Researcher: The target is an oxidoreductase from Rhodobacterales, possibly just one domain of it. The binder is a nanobody, numbered sequentially along its chain.

Target: MSLLIVDTLPEALAPDTALAAIDLGAPELRIAFPAFSDGRGFSLASILRRAGYAGRLIASGDLIPDQYRMALRAGFDAVEVSADKAARCNWEGWLARNPLPAQSYQSRLRATA

Starting nanobody: QVQLQESGGGLVQAGGSLRLSCAASGSIDDIDAMGWYRQAPGKEREFVAGIAADIFTEYADSVKGRFTISRDNAKNTVYLQMNSLKPEDTAVYYCAVIDLKAFVTGSLGPENVDYWGQGTQVTVSS

Predicted complex (target, then binder):
């Protein structure tokens, strides 16, 4: 799982997006985290993975480093934060002390089988 | 095996309300999506409402705004609150465990149900 630091957050699926509106054929989906206290994005990612979504999942928005392991367990391939959020939370310093596998979700599934 | 036990059916006047309950038991660790289907006499069994992860809900157009589905994960129980009932809502209501991929893709035909309850009669008089 990787960290993406951007100047402007791209458009992302709201964490309460109707399931029927989600394109499961897309190679990549972003799920918005409007606040770090909002856990709905983890639930959406988990349900997409259990439904067989094999594409890249990105947790995008207001995430803190303490949530990186939750994002990994929910099946995300990346966490995406603004440059301002990354600096304020010292995301890069946290990752230097807590190195994580760079592997995709699909690679992690095969390694644990 | 999953066993589903419905309750709360009955006779009600048009405009009235009923609350259906469905308790799941057995091999419940893999239950991700649950819902309600109904079958009126001489008609096919049709989707009414479904819920996954306690927050992702789907409704048939005919019940939107009148029916509300909810789930109590601690009890593995799903509820259907039915308000503003019409004679057209008269049917046997079946609790169902729905294949999660089918639920996510919106393929909600009865062929995509993994487990059925026994059904409970709802009768709405004019």
């Amino acid at each position: 799982m990787s960290l993406l630091i951007v100047d402007t957050l791209p458009e992302a699926l709201a964490p309460d997006t109707a399931l029927a509106a989600i394109d499961l054929g897309a190679p990549e989906l972003r799920i918005a985290f409007p606040a770090f206290s909002d856990g709905r994005g983890f639930s959406l990612a988990s349900i997409l993975r259990r439904a067989g979504y094999a594409g890249r999942l990105i947790a995008s928005g207001d995430l803190i480093p303490d949530q990186y392991r939750m994002a990994l367990r929910a099946g995300f391939d990346a966490v995406e934060v603004s440059a301002d959020k990354a600096a304020r939370c010292n995301w890069e310093g946290w990752l230097a002390r807590n190195p994580l596998p760079a592997q995709s979700y699909q690679s992690r599934l095969r390694a644990t089988a | 095996q999953v066993q589903l036990q419905e309750s709360g059916g009955g006779l009600v006047q048009a405009g009235g309300s009923l609350r259906l309950s469905c308790a799941a038991s057995g091999s419940i660790d893999d239950i991700d999506a649950m819902g309600w289907y109904r079958q009126a006499p001489g008609k096919e069994r049709e989707f009414v409402a479904g819920i996954a992860a306690d927050i992702f809900t789907e409704y048939a157009d005919s019940v939107k705004g009148r029916f509300t589905i909810s789930r109590d994960n601690a009890k593995n129980t799903v509820y259907l609150q039915m308000n503003s009932l019409k004679p057209e809502d008269t049917a046997v209501y079946y609790c169902a465990v729905i294949d999660l991929k089918a639920f996510v893709t919106g393929s909600l035909g009865p062929e995509n149900v993994d487990y059925w309850g026994q059904g409970t009669q709802v009768t709405v008089s004019s």

What is the site like?

Modeller: It is largely helical. The target offers a hydrophobic patch of L19, L24, L44, I47 and A51, bordered by R40, S43, S46 and R50. Every structure here, and every gain, loss or lack of change, is computed rather than measured.

The nanobody's D32, in CDR1, forms a salt bridge with target R50. In CDR2, I55 meets target R40, while F56 covers target L19, S43, L44 and I47. CDR3 adds hydrophobic contacts through L100, F103 and V104.

Researcher: All swaps are in the nanobody, each variant judged against the best design so far. What does A52V do in CDR2?

Modeller: It is predicted to improve binding and is carried forward. Alanine only grazes target I47, whereas valine's extra methyls rest against it, probably filling a gap. Some contacts elsewhere fade, but binder I31 now meets target I47 and R50, and binder D29 gains a salt bridge to R50.

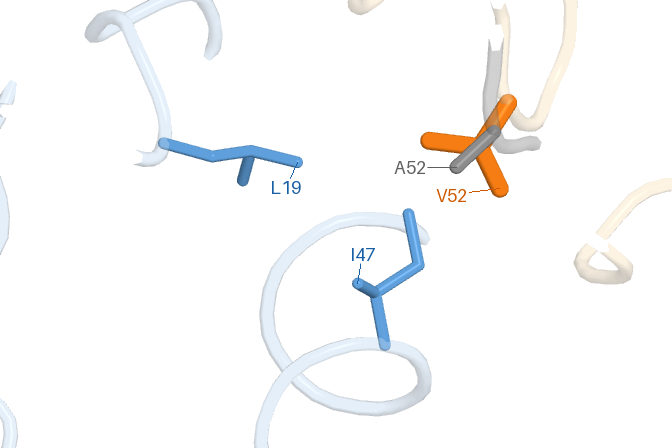
A52V near target L19 and I47, with the old side chain gray, the new one orange and target residues blue. In every panel, a dashed line is a polar contact in that particular model; only those that persist from model to model count as bonds in the text.

Researcher: And V104I, in CDR3?

Modeller: The calculation disfavors it, so valine stays. Isoleucine touches target L19 and L24 but loses A51, as does binder K101, although binder L100 picks it up. The longer branched side chain may shift the loop.

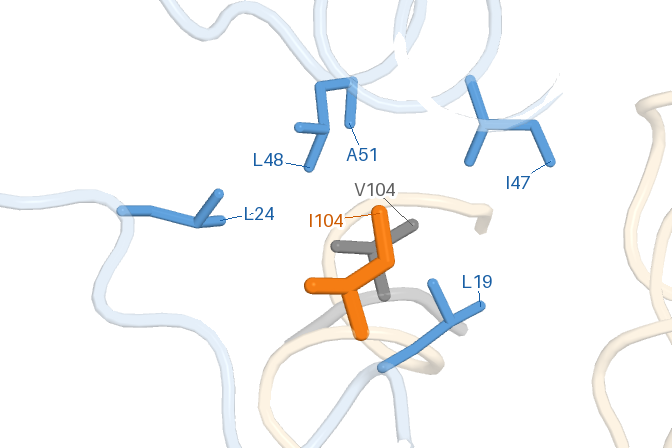
V104I among target L19, L24 and A51.

Researcher: What about I31F+E58L+L100F+T105I?

Modeller: That is strongly disfavored, with no reliable placement on the target. Binder I31 and L100 both lay against target I47 and R50, where rings may be too bulky. Binder E58 and T105 hardly reached the target. No single swap can be blamed.

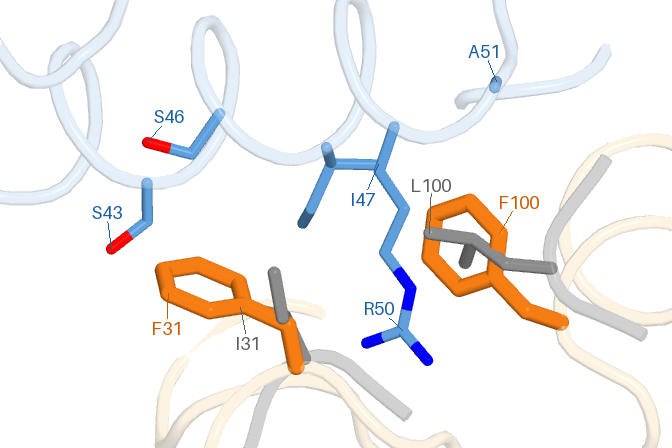
I31F and L100F near target I47 and R50.

Researcher: L100S on its own?

Modeller: It is predicted to impair binding severely. Serine keeps the contact with target R50 but loses I47. A small polar group probably cannot replace leucine's nonpolar bulk.

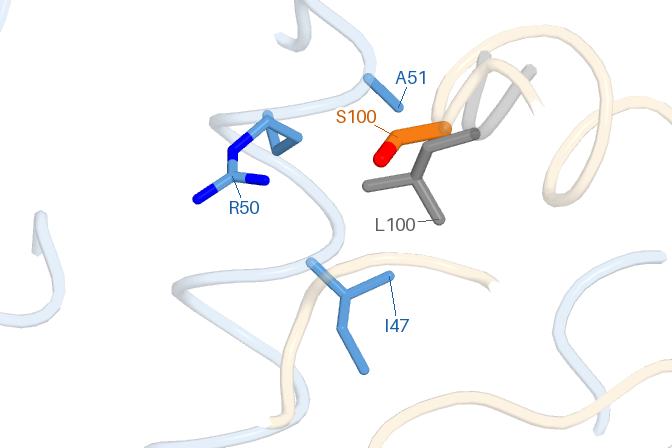
L100S beside target I47, R50 and A51.

Researcher: How does I31Y+F56I+L100W+K101H fare?

Modeller: The calculation is heavily against it and finds no convincing pose. Large rings replace the aliphatic side chains at target I47 and R50, while the residues touching target L44 and A51 also change. Crowding is plausible but unproven.

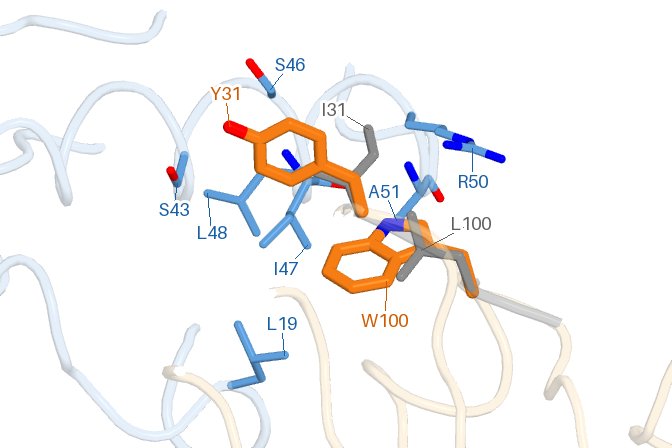
I31Y and L100W, laid onto the earlier design's pose, near target I47 and R50.

Researcher: And I31Q+I55Q+L100E+K101W?

Modeller: This variant is strongly disfavored, and its position on the target is uncertain. Hydrophobic side chains that met target R40, I47 and R50 turn polar or charged, which may make them costly to bury. A bulky tryptophan also replaces the lysine beside target A51.

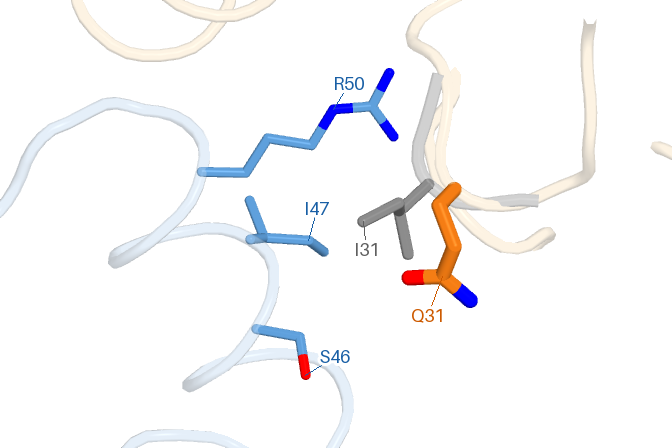
I31Q, laid onto the earlier design's pose, near target S46, I47 and R50.

Researcher: What happens with L100P?

Modeller: A large loss of binding is predicted, with no dependable pose. Proline lacks leucine's reach toward target I47 and R50, and its ring restricts the backbone, so it may also distort CDR3.

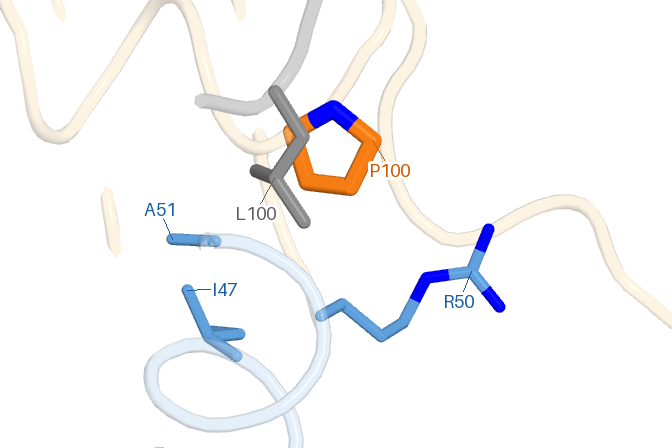
L100P near target I47, R50 and A51.

Researcher: What of I31G+I55L+F56G+L100I?

Modeller: The calculation disfavors the set. Binder G31 trades side-chain packing for a backbone hydrogen bond to target R50. Binder L55 extends from target R40 to S43 and L44, and binder I100 exchanges target I47 for A51. Binder G56 only brushes target L19, where phenylalanine covered D16, L19, L44 and I47. The lost packing may outweigh the gains.

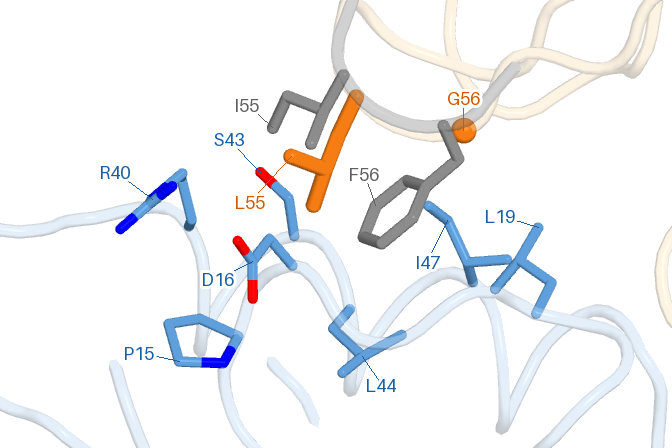
F56G and I55L near target L19, R40, L44 and I47.

Researcher: And I31L alone, in CDR1?

Modeller: It is favored by the calculation and joins A52V in the best design so far. The side chain moves from target I47 and R50 to S46 and R50, and binder L100 regains target A51. Leucine branches farther from the backbone than isoleucine, which may suit this edge.

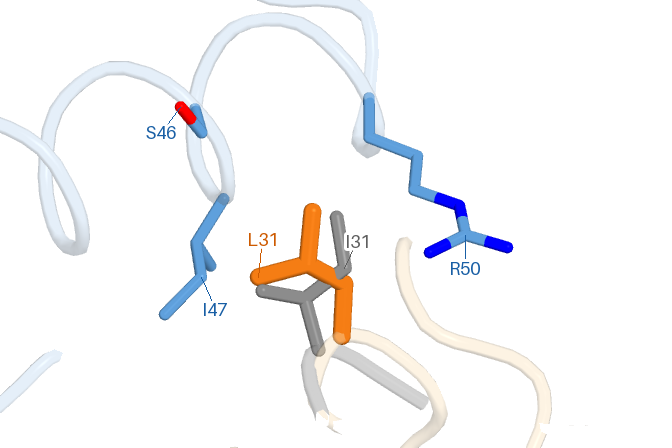
I31L beside target S46, I47 and R50.

Researcher: What does I55L+F56L+F103Y+V104M give?

Modeller: The combination is predicted to improve binding, and all its swaps are kept. Binder L55 adds target S43 and L44 to R40. Binder L56 holds target L19, L44 and I47 but releases D16, and binder Y103 stays on L19. Flexible M104 exchanges target L24 for I47 while retaining L19 and A51. The hydrophobic fit is probably closer, though the credit belongs to the group.

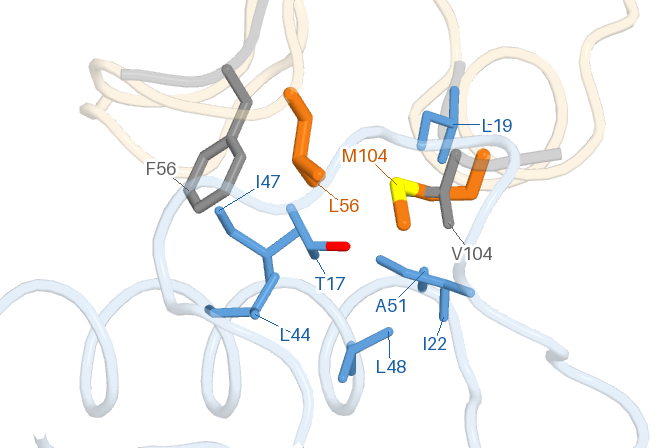
F56L and V104M among target L19, L44, I47 and A51.

Researcher: How about L31Y+K101Y+M104V+T105F?

Modeller: It is sharply disfavored, and no trustworthy complex emerges. Rings replace the leucine against target S46, I47 and R50, the lysine at A51 and the threonine near L24. Valine also gives up methionine's reach. Any of these could contribute.

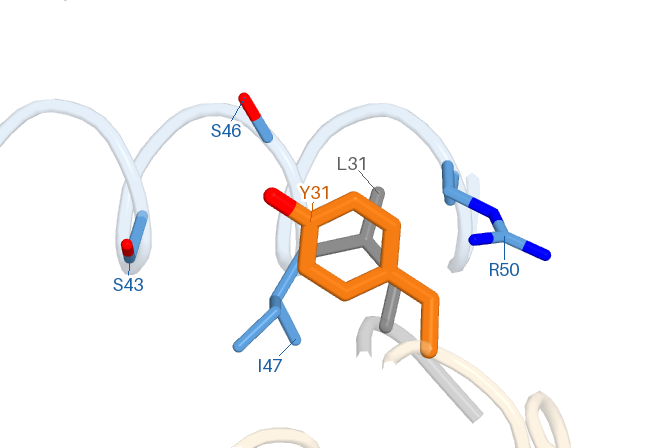
L31Y near target S46, I47 and R50.

Researcher: And D29N+D32E+K101F+T105A?

Modeller: Predicted binding is greatly impaired, with no settled pose. Both aspartates formed salt bridges with target R50. Asparagine removes one charge and glutamate lengthens the other side chain, which may upset that pairing. The CDR3 swaps near target A51 and L24 could matter too.

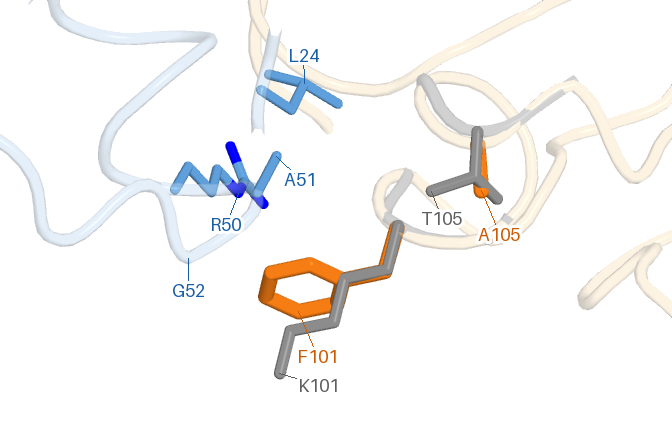
K101F and T105A, laid onto the earlier design's pose, near target L24 and A51.

Researcher: What about D29N+V52L+L56F+Y103L?

Modeller: The calculation strongly disfavors it and cannot place it reliably. A charge facing target R50 disappears, larger side chains replace those against I47, and a ring on L19 is removed. Phenylalanine worked at binder position 56 earlier, though with different neighbors.

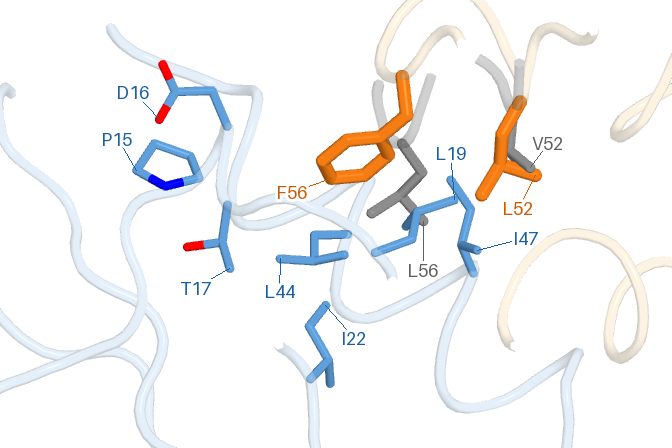
L56F and V52L near target L19, L44 and I47.

Researcher: L55V by itself?

Modeller: That is predicted to impair binding, so leucine remains. Valine still touches target R40 and S43 but loses L44, suggesting that leucine's length matters.

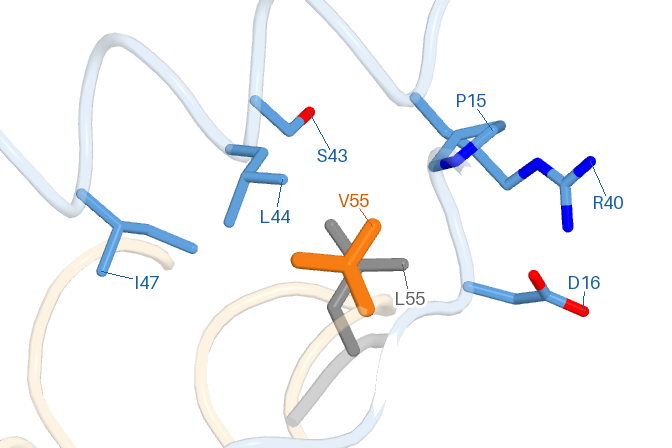
L55V beside target R40, S43 and L44.

Researcher: And L56Y?

Modeller: It is disfavored by a wide margin. Tyrosine keeps target L19, L44 and I47 and adds a hydrogen bond to the backbone of target P15. Around it, binder L55 loses target L44, M104 trades target A51 for L24, and V52 gains target L19. Accommodating tyrosine may displace its neighbors, but the contacts don't fully explain so large a drop.

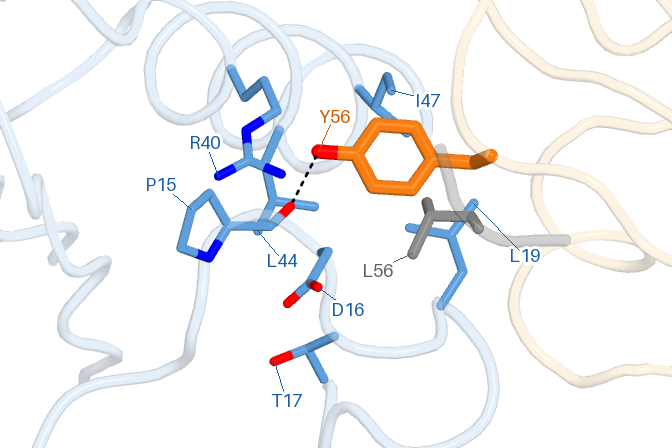
L56Y near target P15, L19, L44 and I47.

Researcher: What does Y103K do?

Modeller: It is predicted to impair binding greatly, leaving the pose unresolved. Tyrosine lay against target L19, as phenylalanine did before. A flexible, charged lysine is probably a poor substitute for that flat surface.

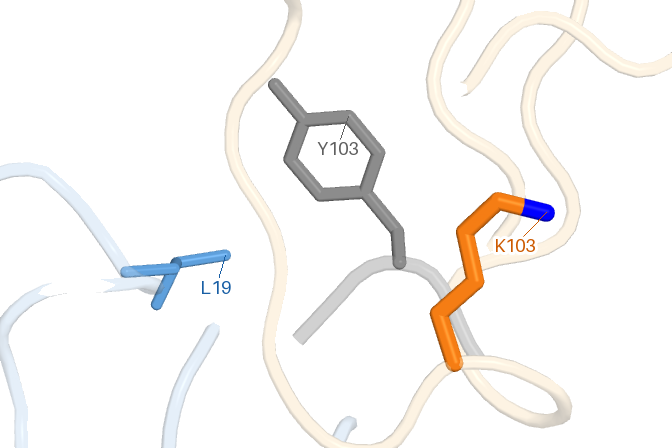
Y103K near target L19.

Researcher: And D29N+V52Y+L55I+L56V?

Modeller: This is heavily disfavored, with no credible pose. It removes a charge paired with target R50, puts a large ring where valine met I47, and shortens the reach of the residues on L44. Their separate effects are unknown.

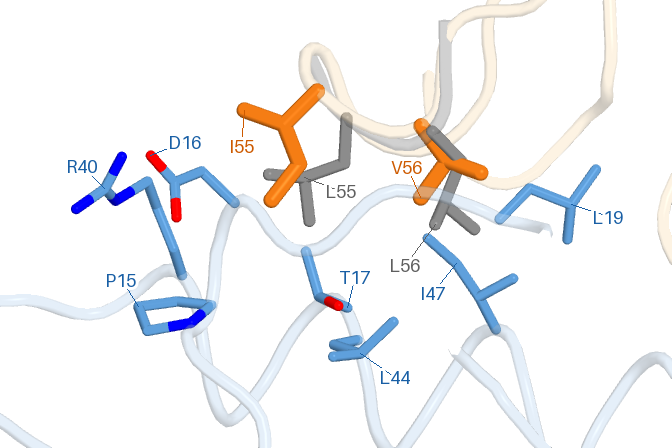
L55I and L56V, laid onto the earlier design's pose, near target L19, R40, L44 and I47.

Researcher: Which design comes out best overall?

Modeller: The one carrying I31L+A52V+I55L+F56L+F103Y+V104M. The calculation favors it greatly over the start and is confident of its interface.

Final nanobody: QVQLQESGGGLVQAGGSLRLSCAASGSIDDLDAMGWYRQAPGKEREFVAGIVADLLTEYADSVKGRFTISRDNAKNTVYLQMNSLKPEDTAVYYCAVIDLKAYMTGSLGPENVDYWGQGTQVTVSS

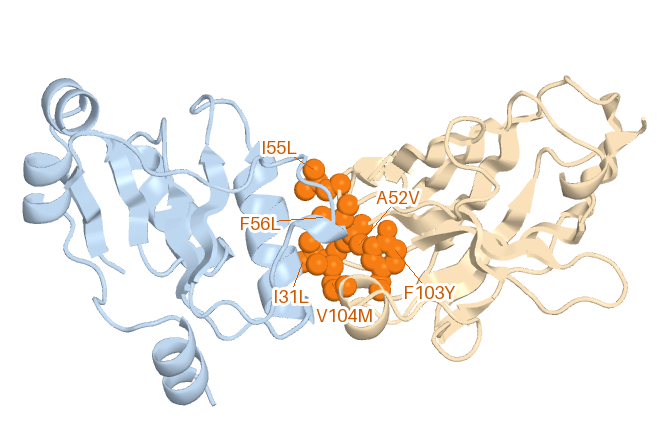
The final complex, with the target pale blue, the binder pale orange and side chains that differ from the start as orange spheres.

Researcher: So what does this target want from a binder?

Modeller: The predictions favor mostly aliphatic side chains fitted closely around target L19, L44, I47 and A51. That means valine at binder position 52, leucines at 55 and 56, and, as part of a group, methionine at 104. Binder position 103 suits an aromatic ring against target L19, which binder E58 also touches. Around target R50, they favor binder L31 and L100, with K101 on neighboring target A51. Binder D29 and D32 supply salt bridges to R50, though neither is tested alone.

They argue against serine or proline at binder position 100, lysine at 103, valine at 55, isoleucine at 104 and tyrosine at 56, despite its added hydrogen bond. Rings at 31 or 100 and loss of the charge at 29 also look risky, but that evidence comes only from combined swaps.